Variants of a minibinder against a colicin D immunity protein domain

A tyrosine on a helix, flanked by glutamates, marks the site on the target, a colicin D immunity protein domain-containing protein. The binder has 69 residues and faces it with two helices. Every structure and binding effect here is computed, not measured.

Target sequence: MAAAWAAFDESLRMQNGFDEELYVSFKQSLQACTDAWATLDAIPRLGVNILVDVFAATEANADLYEGESADRVMEAAYELHNLIGECVALS

Starting binder: MSADDLELARLRRIAREKGDRAIRLSLWANANPGPVSAELYEEVDEALDEERRANEAVLRFLKRRRRRR

The predicted pose of the binder on its target:
């Protein structure tokens, strides 16, 4: 998850446009964590450290773009925010 | 500022407000010593669901706007 997040976030900051493959890769790694953590009473601190910044960082990166590209980045920010909520949900 | 931009800002403000409420309830649950009551768990769960729905409203708006170009 950490490496996939870093790749996606760095690609946005470098203004390479919205990389759908990196986004899909990050979402897949997040889903794997959701599945692995579903049976745990607690989740790893490293996972929490990454997840708390995702929405804010992605939302801020939308400001680097205009028009449809900005909308795509903002869309991703909100989609990720909900997926993270599911990942850490108690039930 | 366009009508679309105003609506997006409204939807994002609502999502922020719902998220802030969910955080406040979660902090109250964590500040209490001992077991958290069933009522508080339900209230936190309801707040998280409200935030999720507000985030989905923003997401749907952006998907529609992107497709309208």
């Amino acid at each position: 998850m950490a490496a996939a997040w870093a790749a996606f976030d760095e690609s946005l900051r470098m203004q390479n446009g919205f990389d759908e493959e990196l986004y899909v890769s990050f979402k897949q790694s997040l889903q794997a964590c959701t599945d692995a953590w579903a049976t745990l009473d607690a989740i790893p601190r490293l996972g929490v450290n990454i997840l708390v910044d995702v929405f804010a960082a992605t939302e801020a990166n939308a400001d680097l773009y205009e028009g449809e590209s900005a909308d795509r980045v903002m869309e991703a920010a909100y989609e990720l925010h909900n997926l993270i909520g599911e990942c850490v949900a108690l039930s | 500022m366009s009508a679309d931009d105003l609506e997006l800002a409204r939807l994002r403000r609502i999502a922020r407000e719902k998220g802030d409420r969910a955080i406040r309830l979660s902090l109250w649950a964590n500040a209490n010593p001992g077991p958290v009551s069933a009522e508080l768990y339900e209230e936190v769960d309801e707040a998280l669901d409200e935030e999720r729905r507000a985030n989905e409203a923003v997401l749907r708006f952006l998907k529609r706007r992107r497709r309208r170009r």

Each round makes one or more swaps in the running best, initially the starting binder. Swapped residues always belong to the binder.

Problem 1. Arg69, at the binder's tail, forms a salt bridge with target Glu68. What does R69S do?

Solution. Predicted binding is about the same, and the swap is dropped. Serine only grazes Glu68, so this bridge seems dispensable.

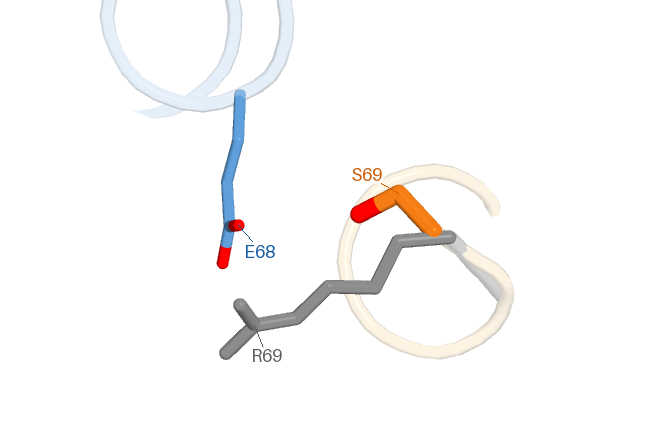
R69S beside target Glu68, with the old side chain gray, the new one orange and target residues blue. Here and below, any dashes link polar atoms that lie close in one sampled model; a bond that most other predictions lack is treated as absent in the text.

Problem 2. Arg66 pairs with target Glu75 but lies against the like-charged Arg72. How does R66H fare?

Solution. It comes out behind in the prediction. His66 cannot be placed reliably, so blaming a lost salt bridge is tentative.

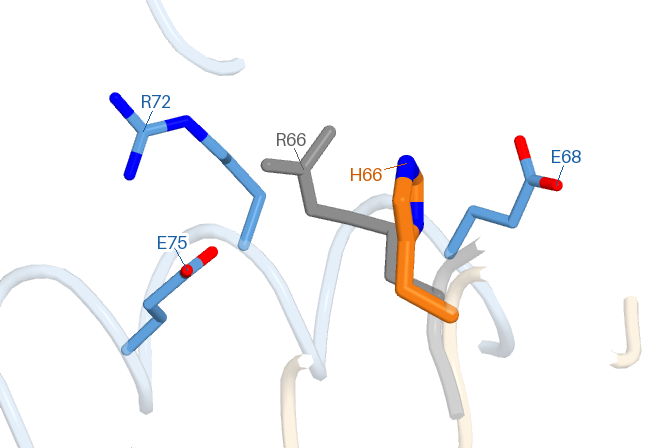
R66H with target Glu68, Arg72 and Glu75.

Problem 3. Glu51 hydrogen-bonds to target His81, and Leu59 rests on target Glu75 and Glu79. What follows from E51G/L59Y?

Solution. Predicted binding is much stronger, making this the running best. Gly51 skims target Asn82, and Tyr59 adds contact with target Tyr78. Binder Ala15 also meets Tyr78, while binder Arg16 reaches target Phe55 and Glu59. The first helix may seat better, though this round cannot apportion credit between the swaps.

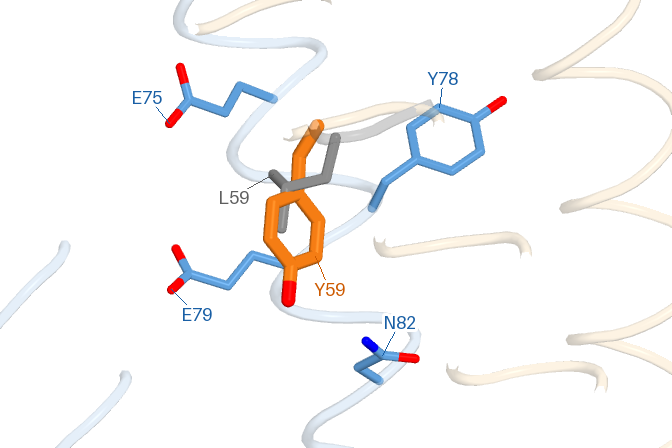
L59Y with target Glu75, Tyr78, Glu79 and Asn82.

Problem 4. Ile23 sits against target Ile84 and Gly85. What happens with I23E?

Solution. The swap is expected to reduce affinity. Glu23 finds no lasting partner, and binder Asp20 loses its hydrogen bond to target His81. A charge probably suits this nonpolar patch poorly.

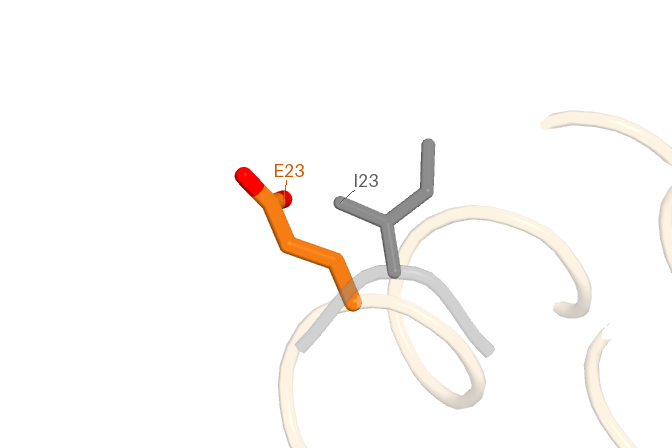
I23E, with the old binder overlaid on the new pose and no target residue near enough to draw.

Problem 5. Gly19 brushes target His81, while Leu48 covers target Gly85 and Ala89. How does G19L/L48T compare?

Solution. It falls far behind in the prediction. Leu19 hardly meets His81, Thr48 holds no steady contact, and the first helix loses packing on target Tyr78 and Phe55. Either swap could be responsible.

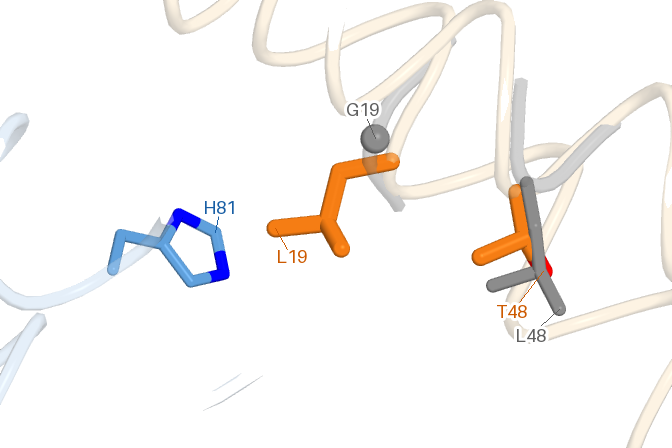
G19L/L48T with target His81, the old binder overlaid on the new pose.

Problem 6. Gly19 lies just within reach of target His81. What does G19Y do?

Solution. Predicted binding is much weaker. Tyr19 packs against His81, but binder Arg12 and Ala15 lose their packing on target Tyr78, and binder Arg16 leaves target Phe55. The ring may wedge the helix away.

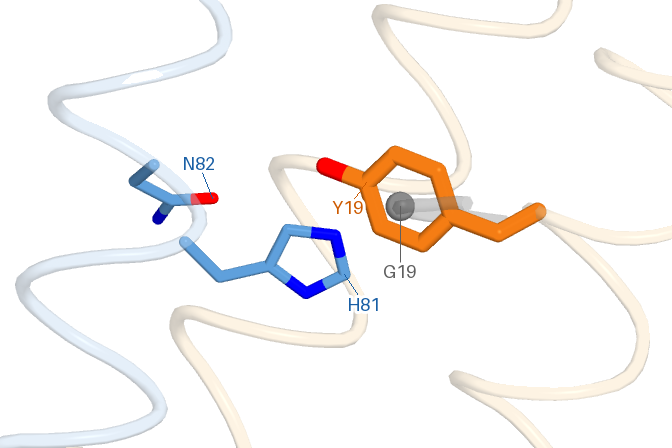
G19Y with target His81 and Asn82.

Problem 7. What about G19L alone, at the same glycine beside target His81?

Solution. It is expected to reduce affinity sharply, even with Leu48 intact. The leucine's placement is uncertain, but all the variants at 19 suggest too little room for bulk.

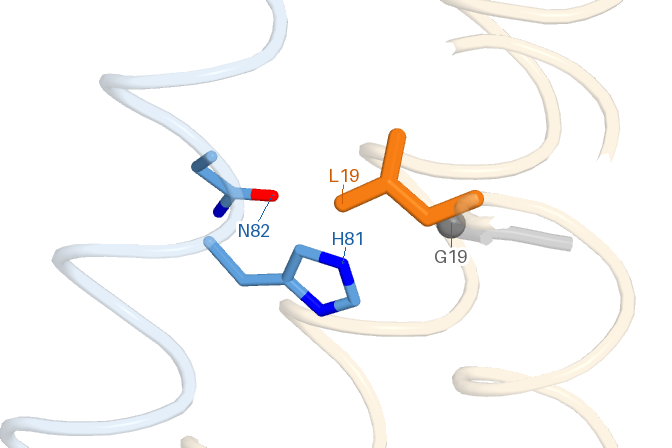
G19L with target His81 and Asn82.

Problem 8. Arg16 touches target Phe55, pairs with Glu59 and hydrogen-bonds to Tyr78, whereas binder Glu56 grazes target Asn82. How does R16D/E56L fare?

Solution. The pair comes out far behind in the prediction. Neither new residue has a dependable position. Asp16 might repel target Glu59, but its effect is not isolated.

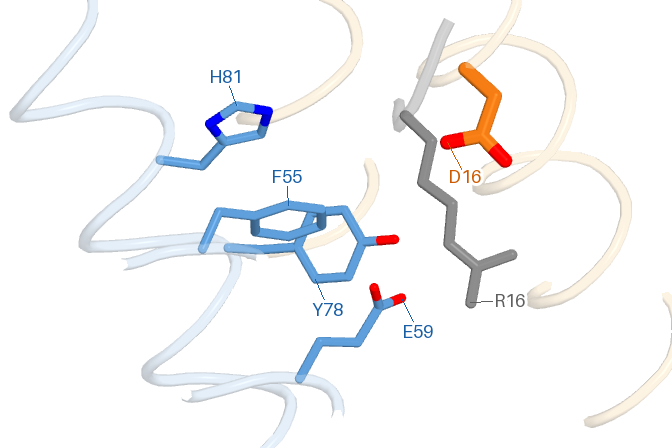
R16D with target Phe55, Glu59, Tyr78 and His81.

Problem 9. Arg52 meets target Asn82 through packing and a backbone hydrogen bond. What does R52Y change?

Solution. Predicted binding stays about level, so Arg52 remains. Tyr52 keeps those contacts, adds target Gly85 and Glu86, and bonds to the Glu86 backbone. Binder Asn30 loses target Ile43, perhaps offsetting the gains.

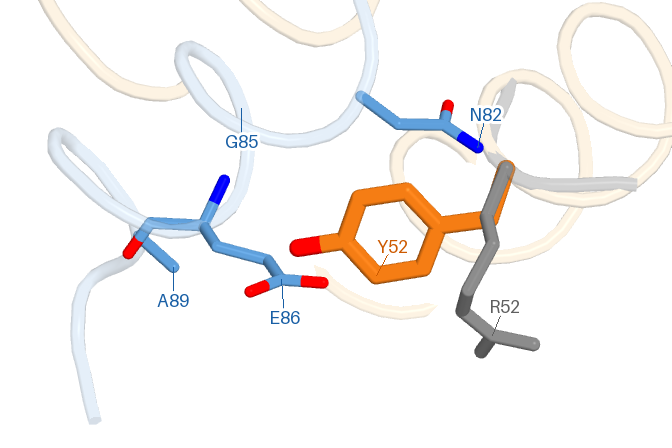
R52Y with target Asn82, Gly85, Glu86 and Ala89.

Problem 10. Tyr41 leans on target Leu90. What is the effect of Y41R?

Solution. It is expected to enhance affinity and joins the running best. Arg41 still meets Leu90 and adds a hydrogen bond to the backbone of target Ser91. Its long stem probably preserves packing while its polar tip reaches the target chain's end.

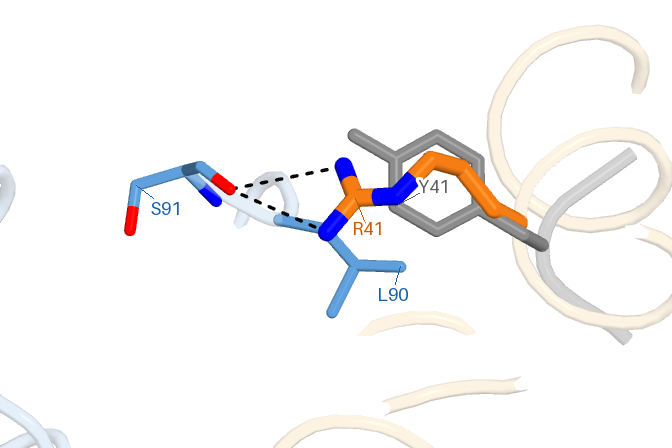
Y41R with target Leu90 and Ser91.

Problem 11. Ser26 lies against target Val88. How does S26F compare?

Solution. Predicted binding is far weaker. Phe26 adds target Ile43 and Val48, and other contacts form nearby, but binder Arg12, Arg16 and Asp20 lose links to target Tyr78, Phe55 and His81. Bulk at this end may tilt the helix.

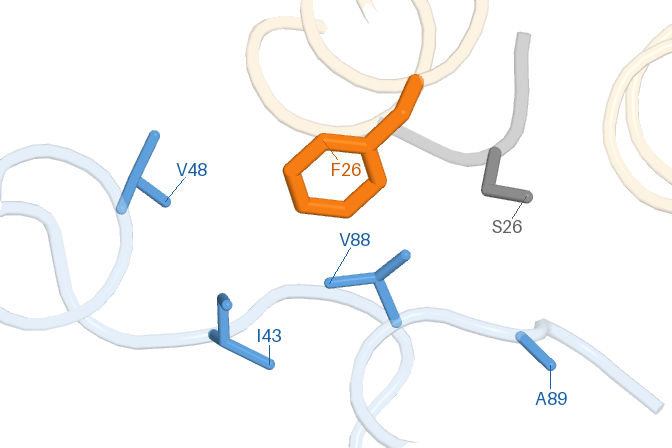
S26F with target Ile43, Val48, Val88 and Ala89.

Problem 12. Tyr59 spans target Glu75, Tyr78 and Glu79. What does Y59L do?

Solution. Leucine comes out ahead in the prediction and is carried forward. It touches the same three residues, while binder Ile23 and Ser26 gain contacts with target Val88, possibly because a smaller side chain lets the binder settle. This points to E51G as the source of the gain in round 3.

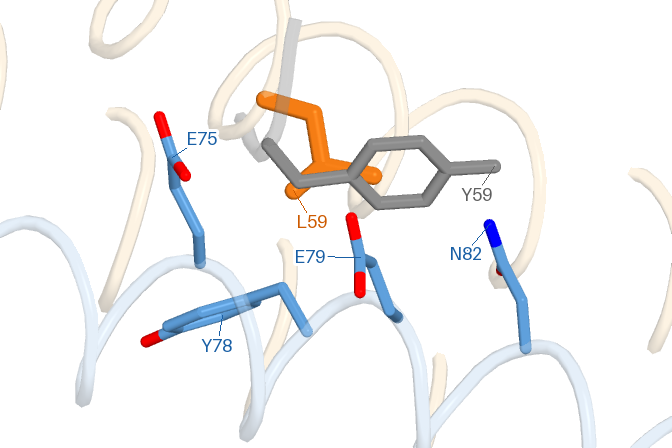
Y59L with target Glu75, Tyr78, Glu79 and Asn82.

Problem 13. Val44 contacts target Leu90. What follows from V44S?

Solution. Predicted binding is weaker. Ser44 still reaches Leu90, but binder Ser26 loses its bond to the target Val88 backbone. A small polar group likely covers leucine less well.

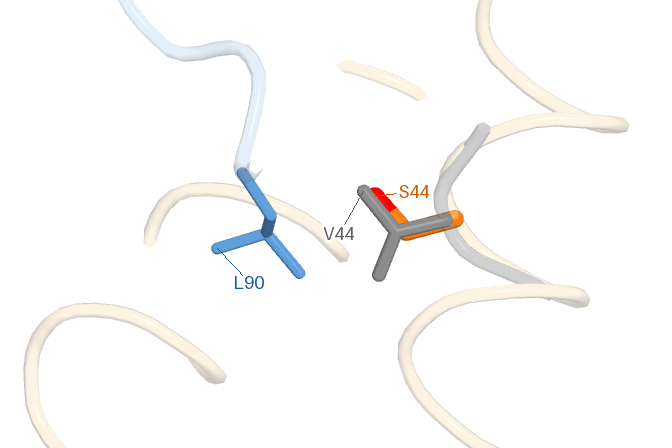
V44S with target Leu90.

Problem 14. Arg12 pairs with target Glu59, touches Met74 and hydrogen-bonds to Tyr78. Binder Leu62 rests on target Asp71, Met74 and Glu75. How does R12L/L62F fare?

Solution. The prediction is essentially a tie, and neither swap is kept. Leu12 retains packing on Met74 and Tyr78, and Phe62 has the same partners as before. Binder Arg16 picks up a hydrogen bond to Tyr78, which may compensate for the lost polar contacts.

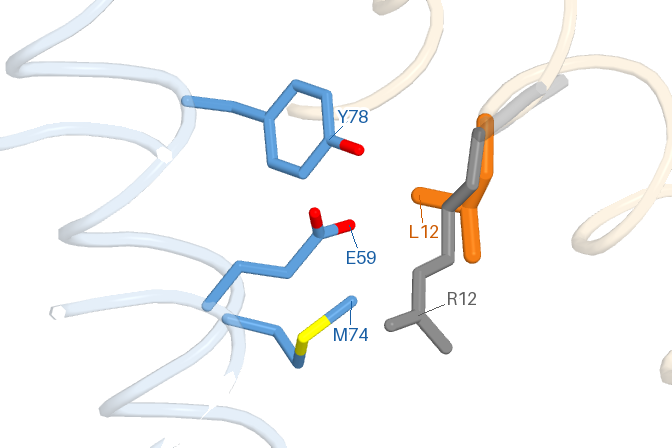
R12L with target Glu59, Met74 and Tyr78.

Problem 15. Arg41 engages target Leu90 and Ser91, and Val58 touches target Tyr78. What happens with R41S/V58F?

Solution. Together they are expected to reduce affinity greatly. Ser41 loses the Ser91 bond and scarcely reaches Leu90. Phe58 adds target Met74, while binder Arg12 loses its bond to Tyr78. Lost reach, crowding or both could explain this.

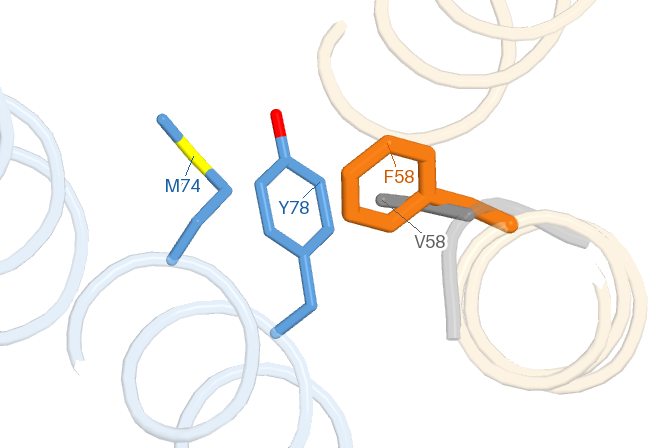
V58F with target Met74 and Tyr78.

Problem 16. Leu48 covers target Gly85 and Ala89, and Glu56 now hydrogen-bonds to target Asn82. What does L48F/E56D do?

Solution. This variant comes out behind in the prediction. Phe48 adds target Glu86 and Asp56 keeps the Asn82 bond, yet hydrogen bonds to target Tyr78 and Val88 disappear elsewhere. The local contacts do not explain the result.

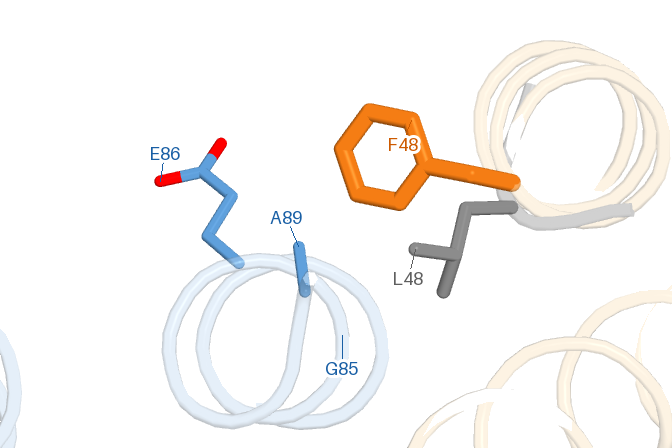
L48F with target Gly85, Glu86 and Ala89.

Problem 17. Ile23 now nestles against target Ile84 and Val88. How does I23Y compare?

Solution. Predicted binding is much weaker. Tyr23 trades Val88 for target His81, which loses its bond to binder Asp20. Together with I23E, this suggests a need for a compact nonpolar side chain.

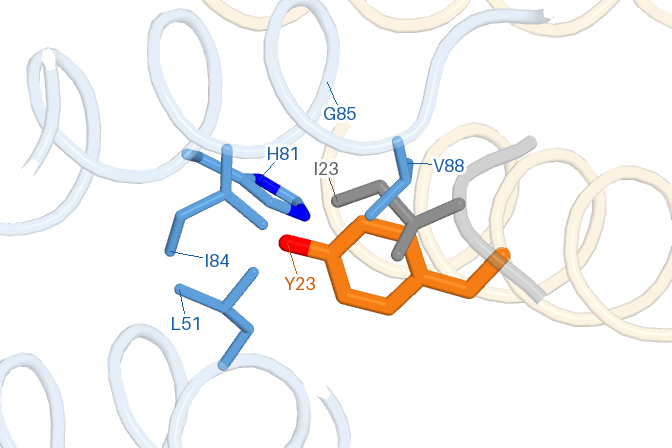
I23Y with target Leu51, His81, Ile84, Gly85 and Val88.

The overall best carries Y41R/E51G, with position 59 back at leucine. Its predicted binding is far stronger than the starting binder's, and its interface is modelled with confidence.

Final binder: MSADDLELARLRRIAREKGDRAIRLSLWANANPGPVSAELREEVDEALDEGRRANEAVLRFLKRRRRRR

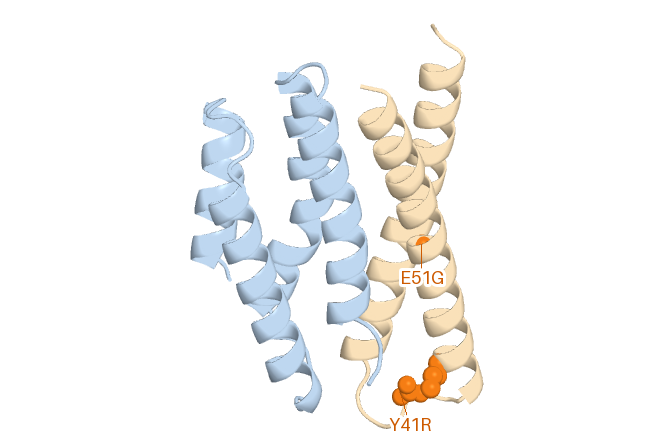
The final complex, with the target pale blue, the binder pale orange and the changes Y41R/E51G as orange spheres.

The predictions favor a binder that surrounds target Tyr78 with Arg12, Ala15, Asn55, Val58 and Leu59, and covers the target from Ile84 to Leu90 with medium-sized nonpolar residues: Ile23, Val44 and Leu48. Polar links complete the interface, from binder Arg16 and Arg66 to target Glu59 and Glu75, from binder Asp20 to target His81, and from binder Arg41 to the target Ser91 backbone.

They also favor glycine at binder positions 19 and 51, and leucine over tyrosine at 59. Positions 52 and 69 tolerate the swaps tried, as do 12 and 62 when changed together. They disfavor bulk at 19 and 26, an acid or aromatic ring at 23, and serine at 44. Extra local contacts tend not to improve predicted binding when the first helix loses contacts with target Phe55, Tyr78 or His81.